The target is the arginine repressor from Acidobacteriota.

Target sequence: MTKTYRHGQILNLIRSQSIRTQEELAQALHKSGIEVTQVTLSRDIHELGLVKGPQGYQVQERAAPPEEPAALGRAVAEFVRDVKTAQNVIIIKTASGHAQPVAVALDREAWPEIAGTIAGDDTVFAVAPDSRLALKAREKILALLR

Starting minibinder sequence: GKRKREIYYFQYGGIRIRIRDKNEEALKKFAQALKKAIEAFTKTSGNKDDKEEFKAFFAALEFIAAFAKRRKKKKG

In silico complex, binder last:
Amino acid sequence: MTKTYRHGQILNLIRSQSIRTQEELAQALHKSGIEVTQVTLSRDIHELGLVKGPQGYQVQERAAPPEEPAALGRAVAEFVRDVKTAQNVIIIKTASGHAQPVAVALDREAWPEIAGTIAGDDTVFAVAPDSRLALKAREKILALLR
Amino acid sequence: GKRKREIYYFQYGGIRIRIRDKNEEALKKFAQALKKAIEAFTKTSGNKDDKEEFKAFFAALEFIAAFAKRRKKKKG
């Protein structure tokens, strides 16, 4: 039983049932054919970022907060190190620790070429509706580099 | 038809995801496109730190895929 599969089943269970304790979650997994120790399950909960809300375990979900964003041009010029595409995805490499501000600035522009982003520490992946728009988005980003 | 929300924000394990459409099909396409791109990029990268960060990206994408499946759940 892979960790990825187990994590998927945990997410299914907490969205379909009110599970308030780790023991309840272990019992629900057992009924689904998954045996897991309390130690492993505690680590799973931490890795999945689960929190306890009024109805038990839930996935943390929040609206984007208002921020004082850097202008996209400045963020790109200062922090972007490389821009590539793979099919309809744009891959943006940034200085360490700067992917999030670049992604925020990009999202605020609301370019029709970009449907969404995922950002970590030094990498942003942006998804375009198709490969033509991904290439266009890359060109627009590169135009902001001096 | 009713319009979708503008921006939806998800956070998982230090990875932040921003999308304009969180219906099941859009989330699945988002996750599938990203998995393919990350795999292709990982093969061309020799950077150990990239490979570790990409494990976090994969975990976040599995989270989104599981979230999408749950929304279409139907009992027959």
């Amino acid at each position: 039983m892979t960790k990825t599969y187990r994590h998927g089943q945990i997410l299914n269970l907490i969205r379909s049932q009110s599970i308030r304790t780790q023991e309840e979650l272990a019992q629900a997994l057992h009924k689904s054919g998954i045996e897991v120790t309390q130690v492993t399950l505690s680590r799973d909960i931490h890795e999945l970022g689960l929190v306890k809300g009024p109805q038990g375990y839930q996935v943390q979900e929040r609206a984007a907060p208002p921020e004082e964003p850097a202008a996209l041009g400045r963020a790109v010029a200062e922090f972007v190190r490389d821009v590539k595409t793979a099919q309809n995805v744009i891959i943006i490499k940034t200085a360490s620790g700067h992917a999030q501000p670049v992604a925020v600035a990009l999202d605020r522009e609301a370019w029709p070429e970009i449907a969404g982003t995922i950002a970590g520490d030094d990498t942003v992946f942006a998804v375009a509706p198709d490969s033509r728009l991904a290439l266009k988005a890359r060109e627009k980003i590169l135009a902001l580099l001096r | 038809g009713k319009r979708k929300r503008e921006i939806y924000y998800f956070q998982y394990g230090g990875i932040r995801i921003r999308i304009r459409d969180k219906n099941e099909e859009a989330l699945k396409k988002f996750a599938q496109a990203l998995k393919k791109a990350i795999e292709a990029f990982t093969k061309t990268s020799g950077n150990k730190d990239d490979k570790e960060e990409f494990k976090a990206f994969f975990a976040a994408l599995e989270f989104i895929a599981a979230f999408a499946k749950r929304r279409k759940k139907k009992k027959g």

All structures and changes in binding described here come from computer prediction, not from laboratory measurement.

The first trial makes the swap Arg20Lys in a binder loop and comes out level with the starting design in the prediction. Arginine lies against the target's Ala110 and forms a backbone hydrogen bond with Ala115. In a shifted pose, lysine keeps that bond, leans on Ala115 and hydrogen-bonds to the backbone of the target's Trp111 and Ile114. Contacts lost by binder Tyr12 and Arg70 may offset these gains. The starting design remains the running best.

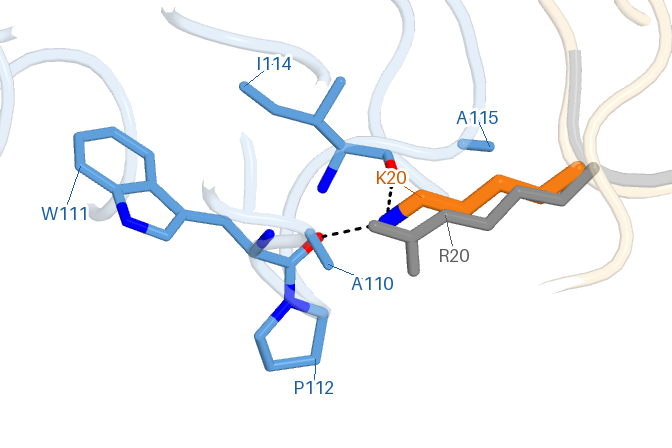
Arg20Lys near the target's Ala110, Trp111, Ile114 and Ala115, with the old side chain gray, the new one orange and target residues blue. Only one of the repeated predictions is pictured each time, with dashes for its possible hydrogen bonds; the text follows the consensus of the predictions, so the two can differ.

Trial 2 pairs Phe10Leu, in the binder's first strand, with Leu61Met, in its second helix, and comes out behind. Before the swaps, Phe10 rests against the target's Glu61 and Leu61 against its Ile118. Both replacements remain hydrophobic but differ in shape. The variant cannot be placed reliably on the target, so the cause is unclear, and both swaps are dropped.

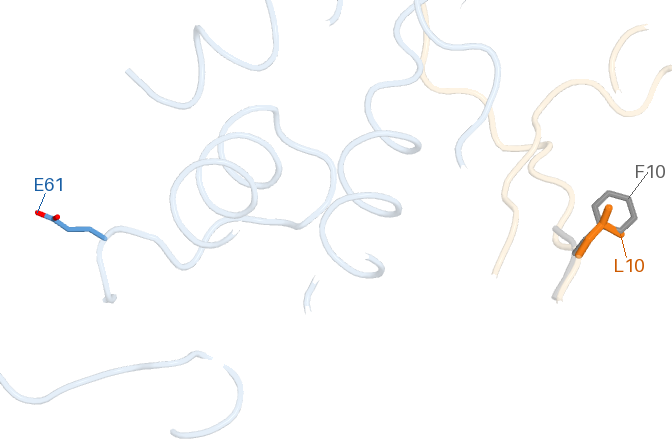
Phe10Leu beside the target's Glu61.

Ala33Val, Glu53Met, Phe57Val and Arg70Ala together put trial 3 behind in the prediction, with no dependable model of the complex. In the running best, Ala33 only grazes the target, but Glu53 hydrogen-bonds to the backbone of target Asp121 and Asp122. Binder Phe57 covers the target's Ile118, Ala119, Gly120, Thr123 and Phe125, and binder Arg70 bonds to the backbone of target Asn12 and Arg15. The swaps remove hydrogen-bonding groups and a broad ring at once, so no single one can be blamed.

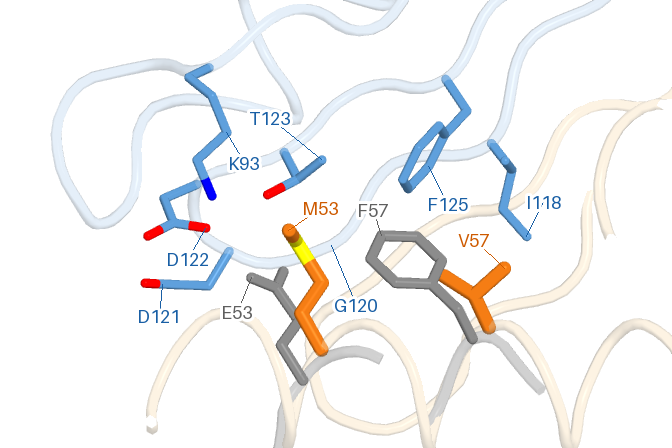
Phe57Val and Glu53Met, overlaid on the earlier pose, near the target's Ile118, Asp121, Asp122 and Phe125.

Trial 4 combines Phe10Tyr, Asp50Ala, Phe57Leu and Arg70Tyr, and comes out behind. Alanine cannot make the salt bridge that binder Asp50 forms with the target's Lys93, and leucine offers less surface than the ring it replaces. Either loss could matter, as could the swaps at positions 10 and 70, but the new pose is too uncertain to tell. The starting design stays.

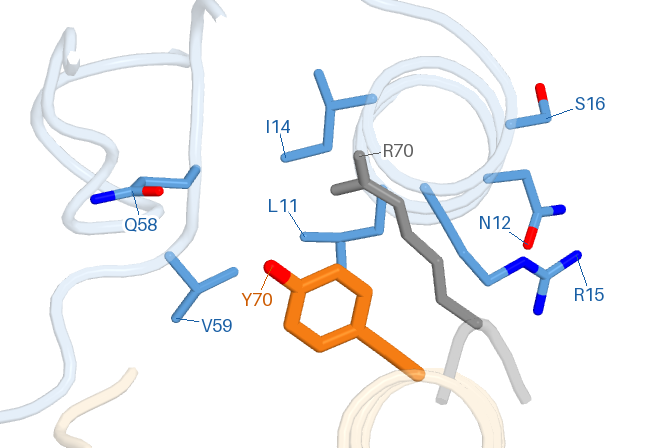
Arg70Tyr near the target's Asn12, Arg15 and Ser16.

With Ala33Ser and Phe57Met, trial 5 comes out ahead in the prediction. In the binder's first helix, serine turns a glancing contact into a hydrogen bond with the target's Asn88. In the second helix, methionine gives up target Gly120 but still covers Ile118, Ala119, Thr123 and Phe125. Its flexible, unbranched chain may suit this surface better than the valine or leucine tried earlier. The binder also resettles, and its Glu53 gains a hydrogen bond to target Thr123. The two swaps share the credit and enter the running best together.

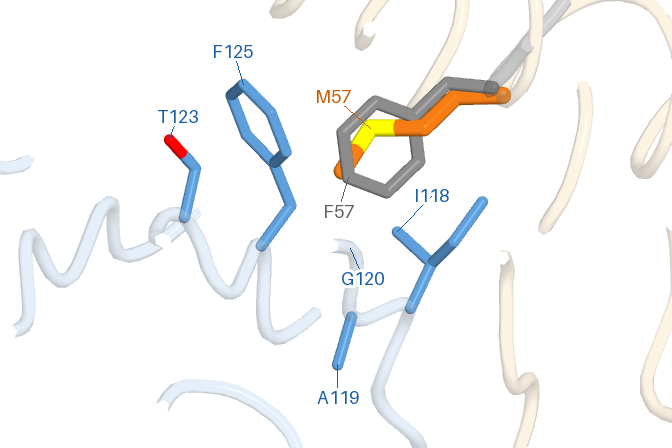
Phe57Met by the target's Ile118, Ala119, Thr123 and Phe125, with the old binder overlaid on the new pose.

Trial 6, Glu6Asn, comes out about even with the running best. Neither side chain makes a lasting contact from this binder loop, which probably explains why removing the charge matters little. The pose moves and binder Phe10 leaves the target's Leu11. The swap is not kept.

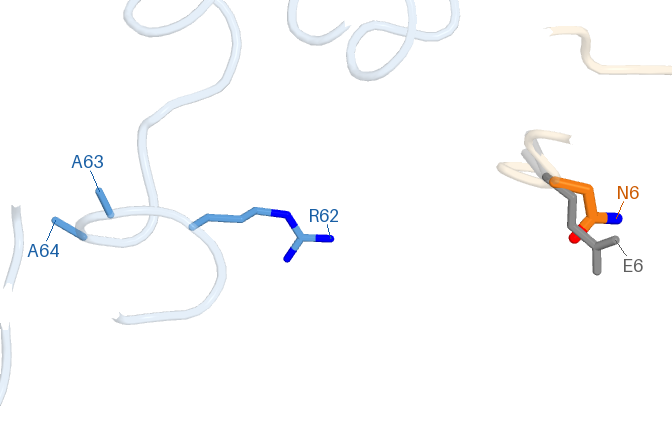
Glu6Asn near the target's Arg62, Ala63 and Ala64.

Arg5Tyr and Ala37Met leave trial 7 level in the prediction. Tyrosine brushes the target's Ala110, where arginine had no steady partner. Methionine extends alanine's contact with target Val89 to Ala86 and Gln87. As the binder moves, its Arg16 gains a salt bridge with target Asp107, but its Ser33 loses the bond to Asn88. The gains and losses may cancel, and neither swap is retained.

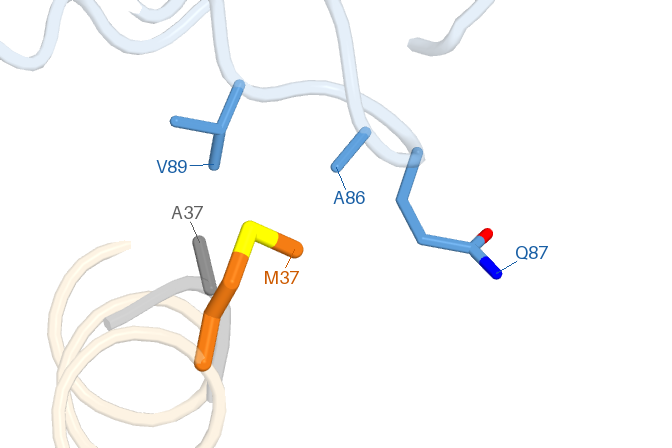
Ala37Met by the target's Ala86, Gln87 and Val89.

In trial 8, Phe63Ile comes out level. The ring in the binder's second helix touches the target's Leu11, whereas isoleucine touches its His7. Trading one contact for another at no clear cost suggests that this position does not need an aromatic side chain. The running best is unchanged.

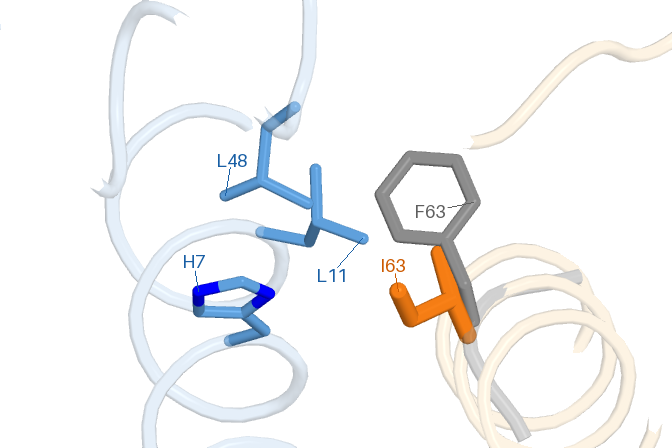
Phe63Ile near the target's His7, Leu11 and Leu48, with the old binder overlaid on the new pose.

Trial 9 makes the swap Glu53Tyr and comes out behind, without a reliable pose. The binder's glutamate hydrogen-bonds to the backbone of the target's Asp121, Asp122 and Thr123, and to the Thr123 side chain. A carboxylate can accept several such bonds around a tight turn, which neither tyrosine nor the methionine of trial 3 can readily imitate. This single swap suggests that the network is worth more than the repulsion from nearby target Asp122 costs. Glutamate stays.

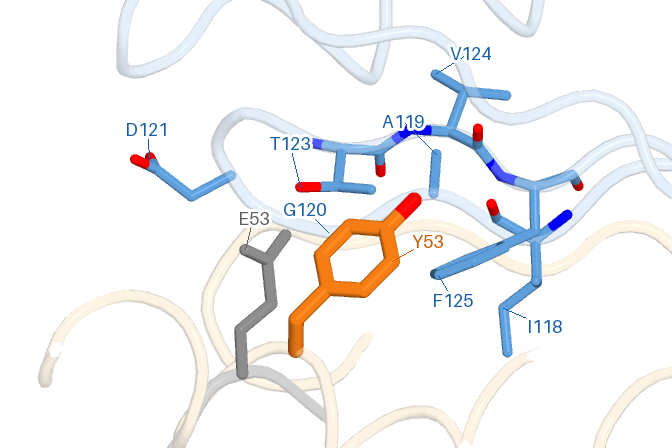
Glu53Tyr, overlaid on the earlier pose, near the target's Gly120, Asp121 and Thr123.

Ile19Val and Met57Asn send trial 10 far behind in the prediction, and no trustworthy complex emerges. Ile19, in the binder's second strand, only skims the target's Ala115 and Gly116, while Met57 covers the patch around target Ile118 and Phe125. Placing a short, polar amide on that largely hydrophobic surface is the likelier cause, although trimming Ile19 could also disturb the binder. Both swaps are discarded.

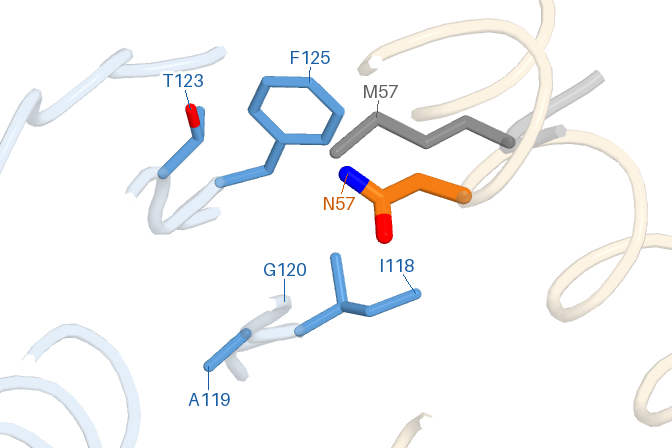
Met57Asn near the target's Ile118, Ala119, Thr123 and Phe125.

Trial 11, Arg71Gln, comes out level. In the running best this binder loop position has no persistent partner, and glutamine finds none. The binder shifts and its Phe10 and Phe63 both part from the target's Leu11, which suggests that those contacts contribute little. Arginine stays.

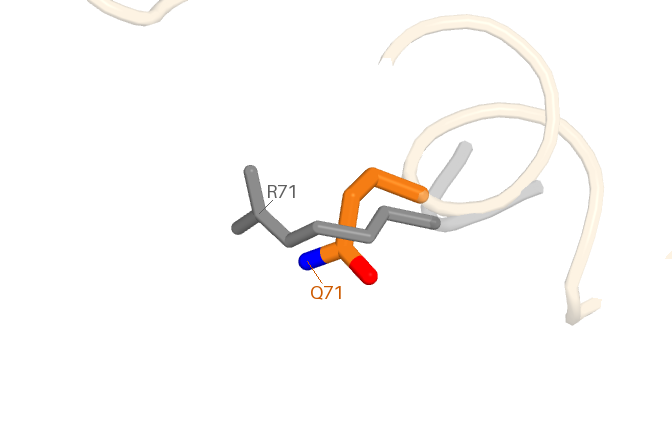
Arg71Gln, with the old binder overlaid on the new pose and no target residue close enough to draw.

Gln11Arg brings trial 12 out ahead in the prediction. From the binder's first strand, glutamine scarcely reaches the target's Leu48, whereas the longer arginine hydrogen-bonds to target Gln100. In the altered pose, binder Arg16 meets target Val104 and forms a salt bridge with Asp107, while binder Arg20 bonds to the backbone of target Ile114. Those neighboring gains also appear in trial 7 without benefit, so the bond to Gln100 may be what makes the difference. Arg11 joins the running best.

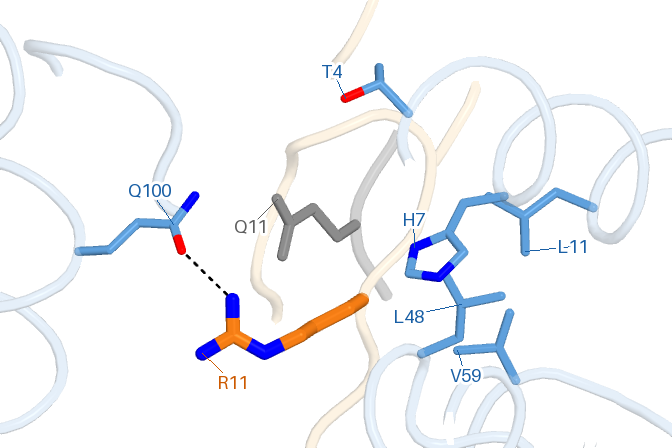
Gln11Arg near the target's Leu48 and Gln100.

Trial 13 introduces Arg18Ser and comes out ahead. The arginine, in the binder's second strand, forms a salt bridge with the target's Asp107 and pairs through its backbone with Thr117. Serine keeps the pairing and hydrogen-bonds to both residues. Binder Ile7 now reaches target Asp107, and binder Tyr9 and Tyr12 gain contacts with target Ala63 and His7. Since binder Arg16 already supplies a positive charge to Asp107, a small hydroxyl may serve better here than another bulky arginine. Ser18 is carried forward.

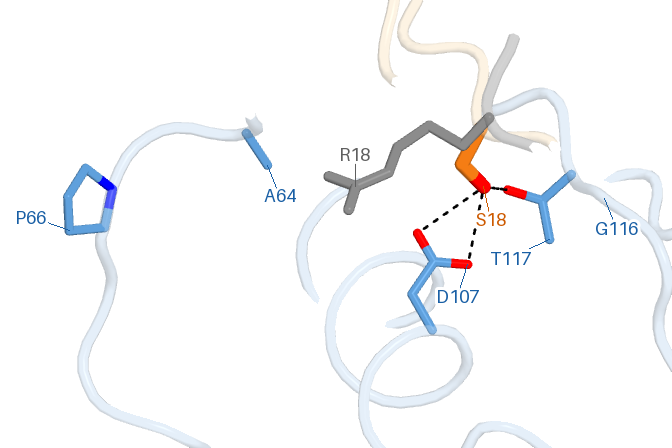
Arg18Ser by the target's Asp107 and Thr117.

The swap Phe54Tyr leaves trial 14 on a par with the running best. Phenylalanine, in the binder's second helix, lies against the target's Thr123 and Phe125, and tyrosine retains only Phe125. Binder Tyr12 also loses its contacts with target His7 and Leu48. The added hydroxyl seems tolerated, but the swap is not adopted here.

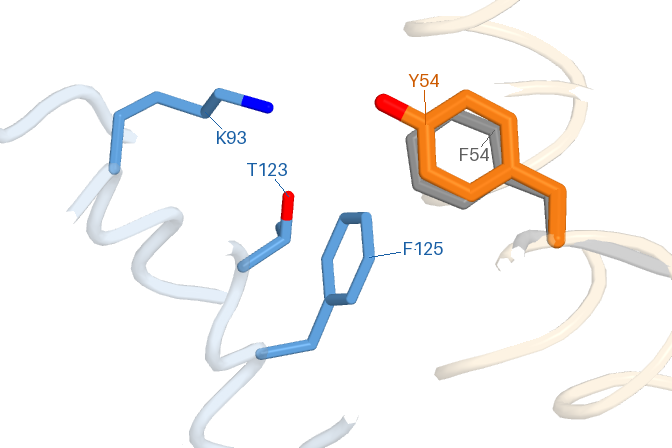
Phe54Tyr near the target's Lys93, Thr123 and Phe125.

Trial 15 joins Met57Asn with Ala59Ser and comes out far behind, with no credible pose. Binder Ala59 makes only a faint contact with the target's Thr4, whereas Met57 sits on the Ile118 and Phe125 patch. Asparagine at 57 has now accompanied a large setback with two different partner swaps, which strengthens the inference that this site needs a nonpolar side chain. Neither swap is kept.

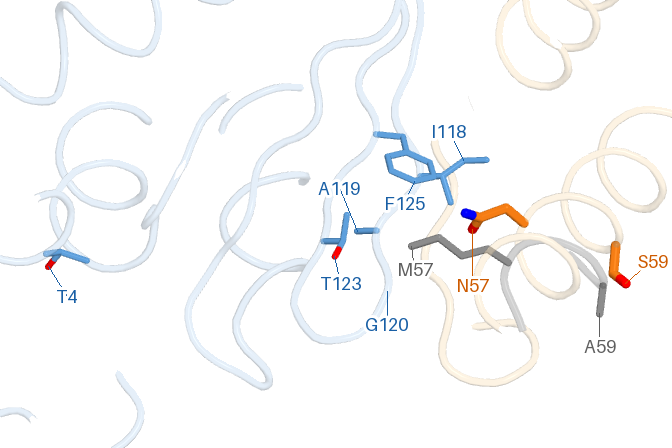
Met57Asn and Ala59Ser near the target's Thr4, Ile118 and Phe125.

Arg20Lys, Phe41Ser, Asp49Lys and Phe54Tyr together put trial 16 ahead in the prediction. Lys20 keeps the backbone bond to the target's Ala115, touches Ala110 and bonds to the backbone of Trp111 and Ile114. Binder Ser41 gives up phenylalanine's contact with target Ile91 but stays against Phe125, and binder Tyr54 retains target Thr123 and Phe125. Where binder Asp49 had no steady partner, lysine forms salt bridges with the target's Asp121 and Asp122. That charge match is an attractive explanation, since Arg20Lys and Phe54Tyr each came out level alone, but no trial isolates it. All four enter the running best.

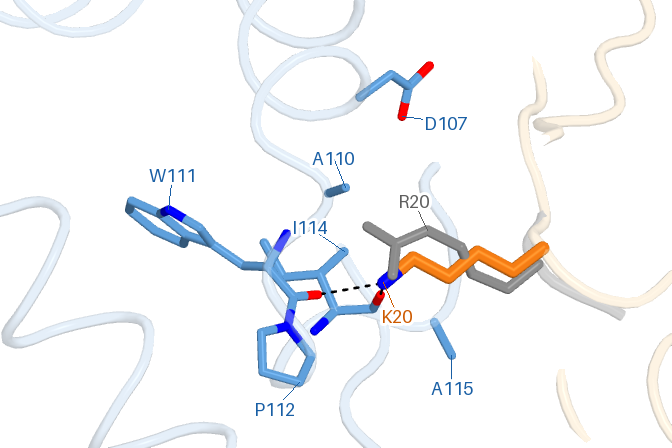
Arg20Lys by the target's Ala110, Trp111, Ile114 and Ala115.

Trial 17, Lys28Ile, comes out level. Neither residue engages the target from this spot in the binder's first helix. Binder Ser33 loses its contacts with target Asn88 and Val127 at little apparent cost, so these may be dispensable. Lysine stays.

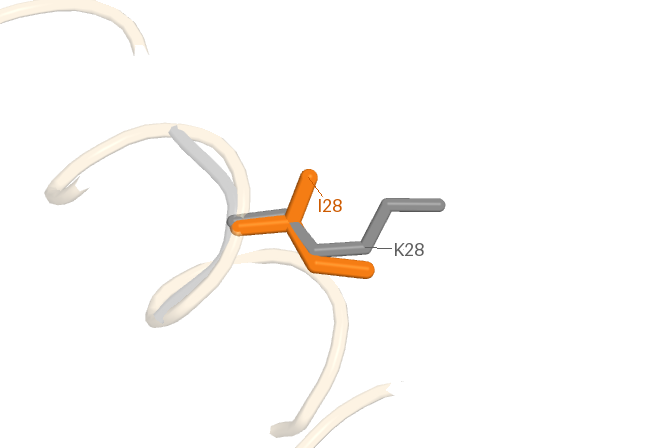
Lys28Ile, with no target residue close enough to draw.

With Leu61Ala, trial 18 comes out ahead in the prediction. Leucine, in the binder's second helix, presses against the target's Ile118, which alanine hardly reaches. The contacts do not explain the gain. Less bulk might ease crowding, which would fit the setback that included Leu61Met, but this is conjecture. Ala61 enters the running best.

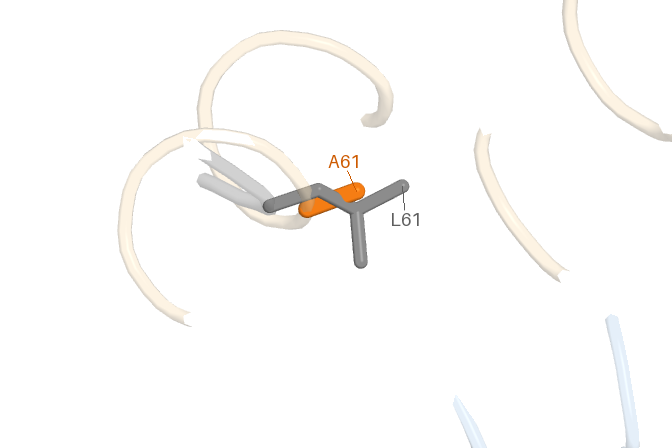
Leu61Ala, with the old binder overlaid on the new pose and no target residue close enough to draw.

The best design overall carries Gln11Arg, Arg18Ser, Arg20Lys, Ala33Ser, Phe41Ser, Asp49Lys, Phe54Tyr, Phe57Met and Leu61Ala. It comes out far ahead of the starting design in the prediction, and its interface is modelled with confidence.

Final sequence: GKRKREIYYFRYGGIRISIKDKNEEALKKFAQSLKKAIEASTKTSGNKKDKEEYKAMFAAAEFIAAFAKRRKKKKG

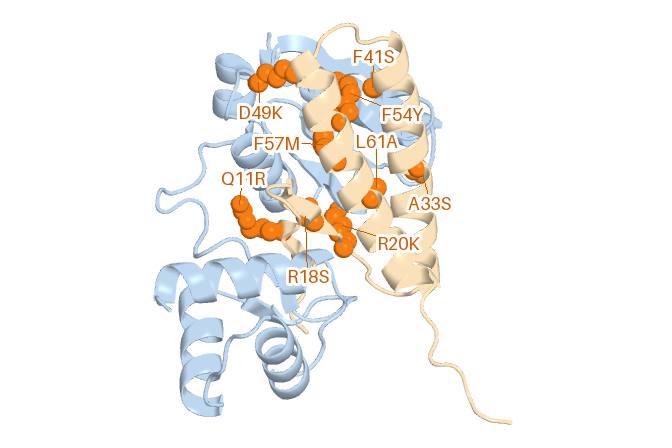
The final complex, with the target pale blue, the binder pale orange and the side chains that differ from the start as orange spheres.

The predictions favor a binder that pairs with the target's exposed strand and covers the hydrophobic face beside it. Binder positions 16, 18 and 20 make backbone bonds with target Ala119, Thr117 and Ala115. Binder Ile15, Ile17, Phe30, Leu34, Ala37, Ile38, Tyr54 and Met57 cover the surface formed by target Val89, Ile118, Phe125 and Val127. Position 57 appears to need a sizable nonpolar side chain, methionine or phenylalanine, while 61 does better with alanine.

Around that core, the predictions favor polar groups matched to particular partners. Binder Arg11 reaches target Gln100, and binder Arg16 and the small Ser18 share target Asp107. The target's turn from Asp121 to Thr123 takes hydrogen bonds from binder Glu53 and salt bridges from binder Lys49, while target Lys93 pairs with binder Asp50 and Tyr54. Swaps at binder positions 6, 28, 63 and 71 make little difference. The changes to avoid, as predicted, are replacing Glu53 with a side chain that cannot keep its hydrogen bonds, putting asparagine at 57 and, less certainly, using valine or leucine there.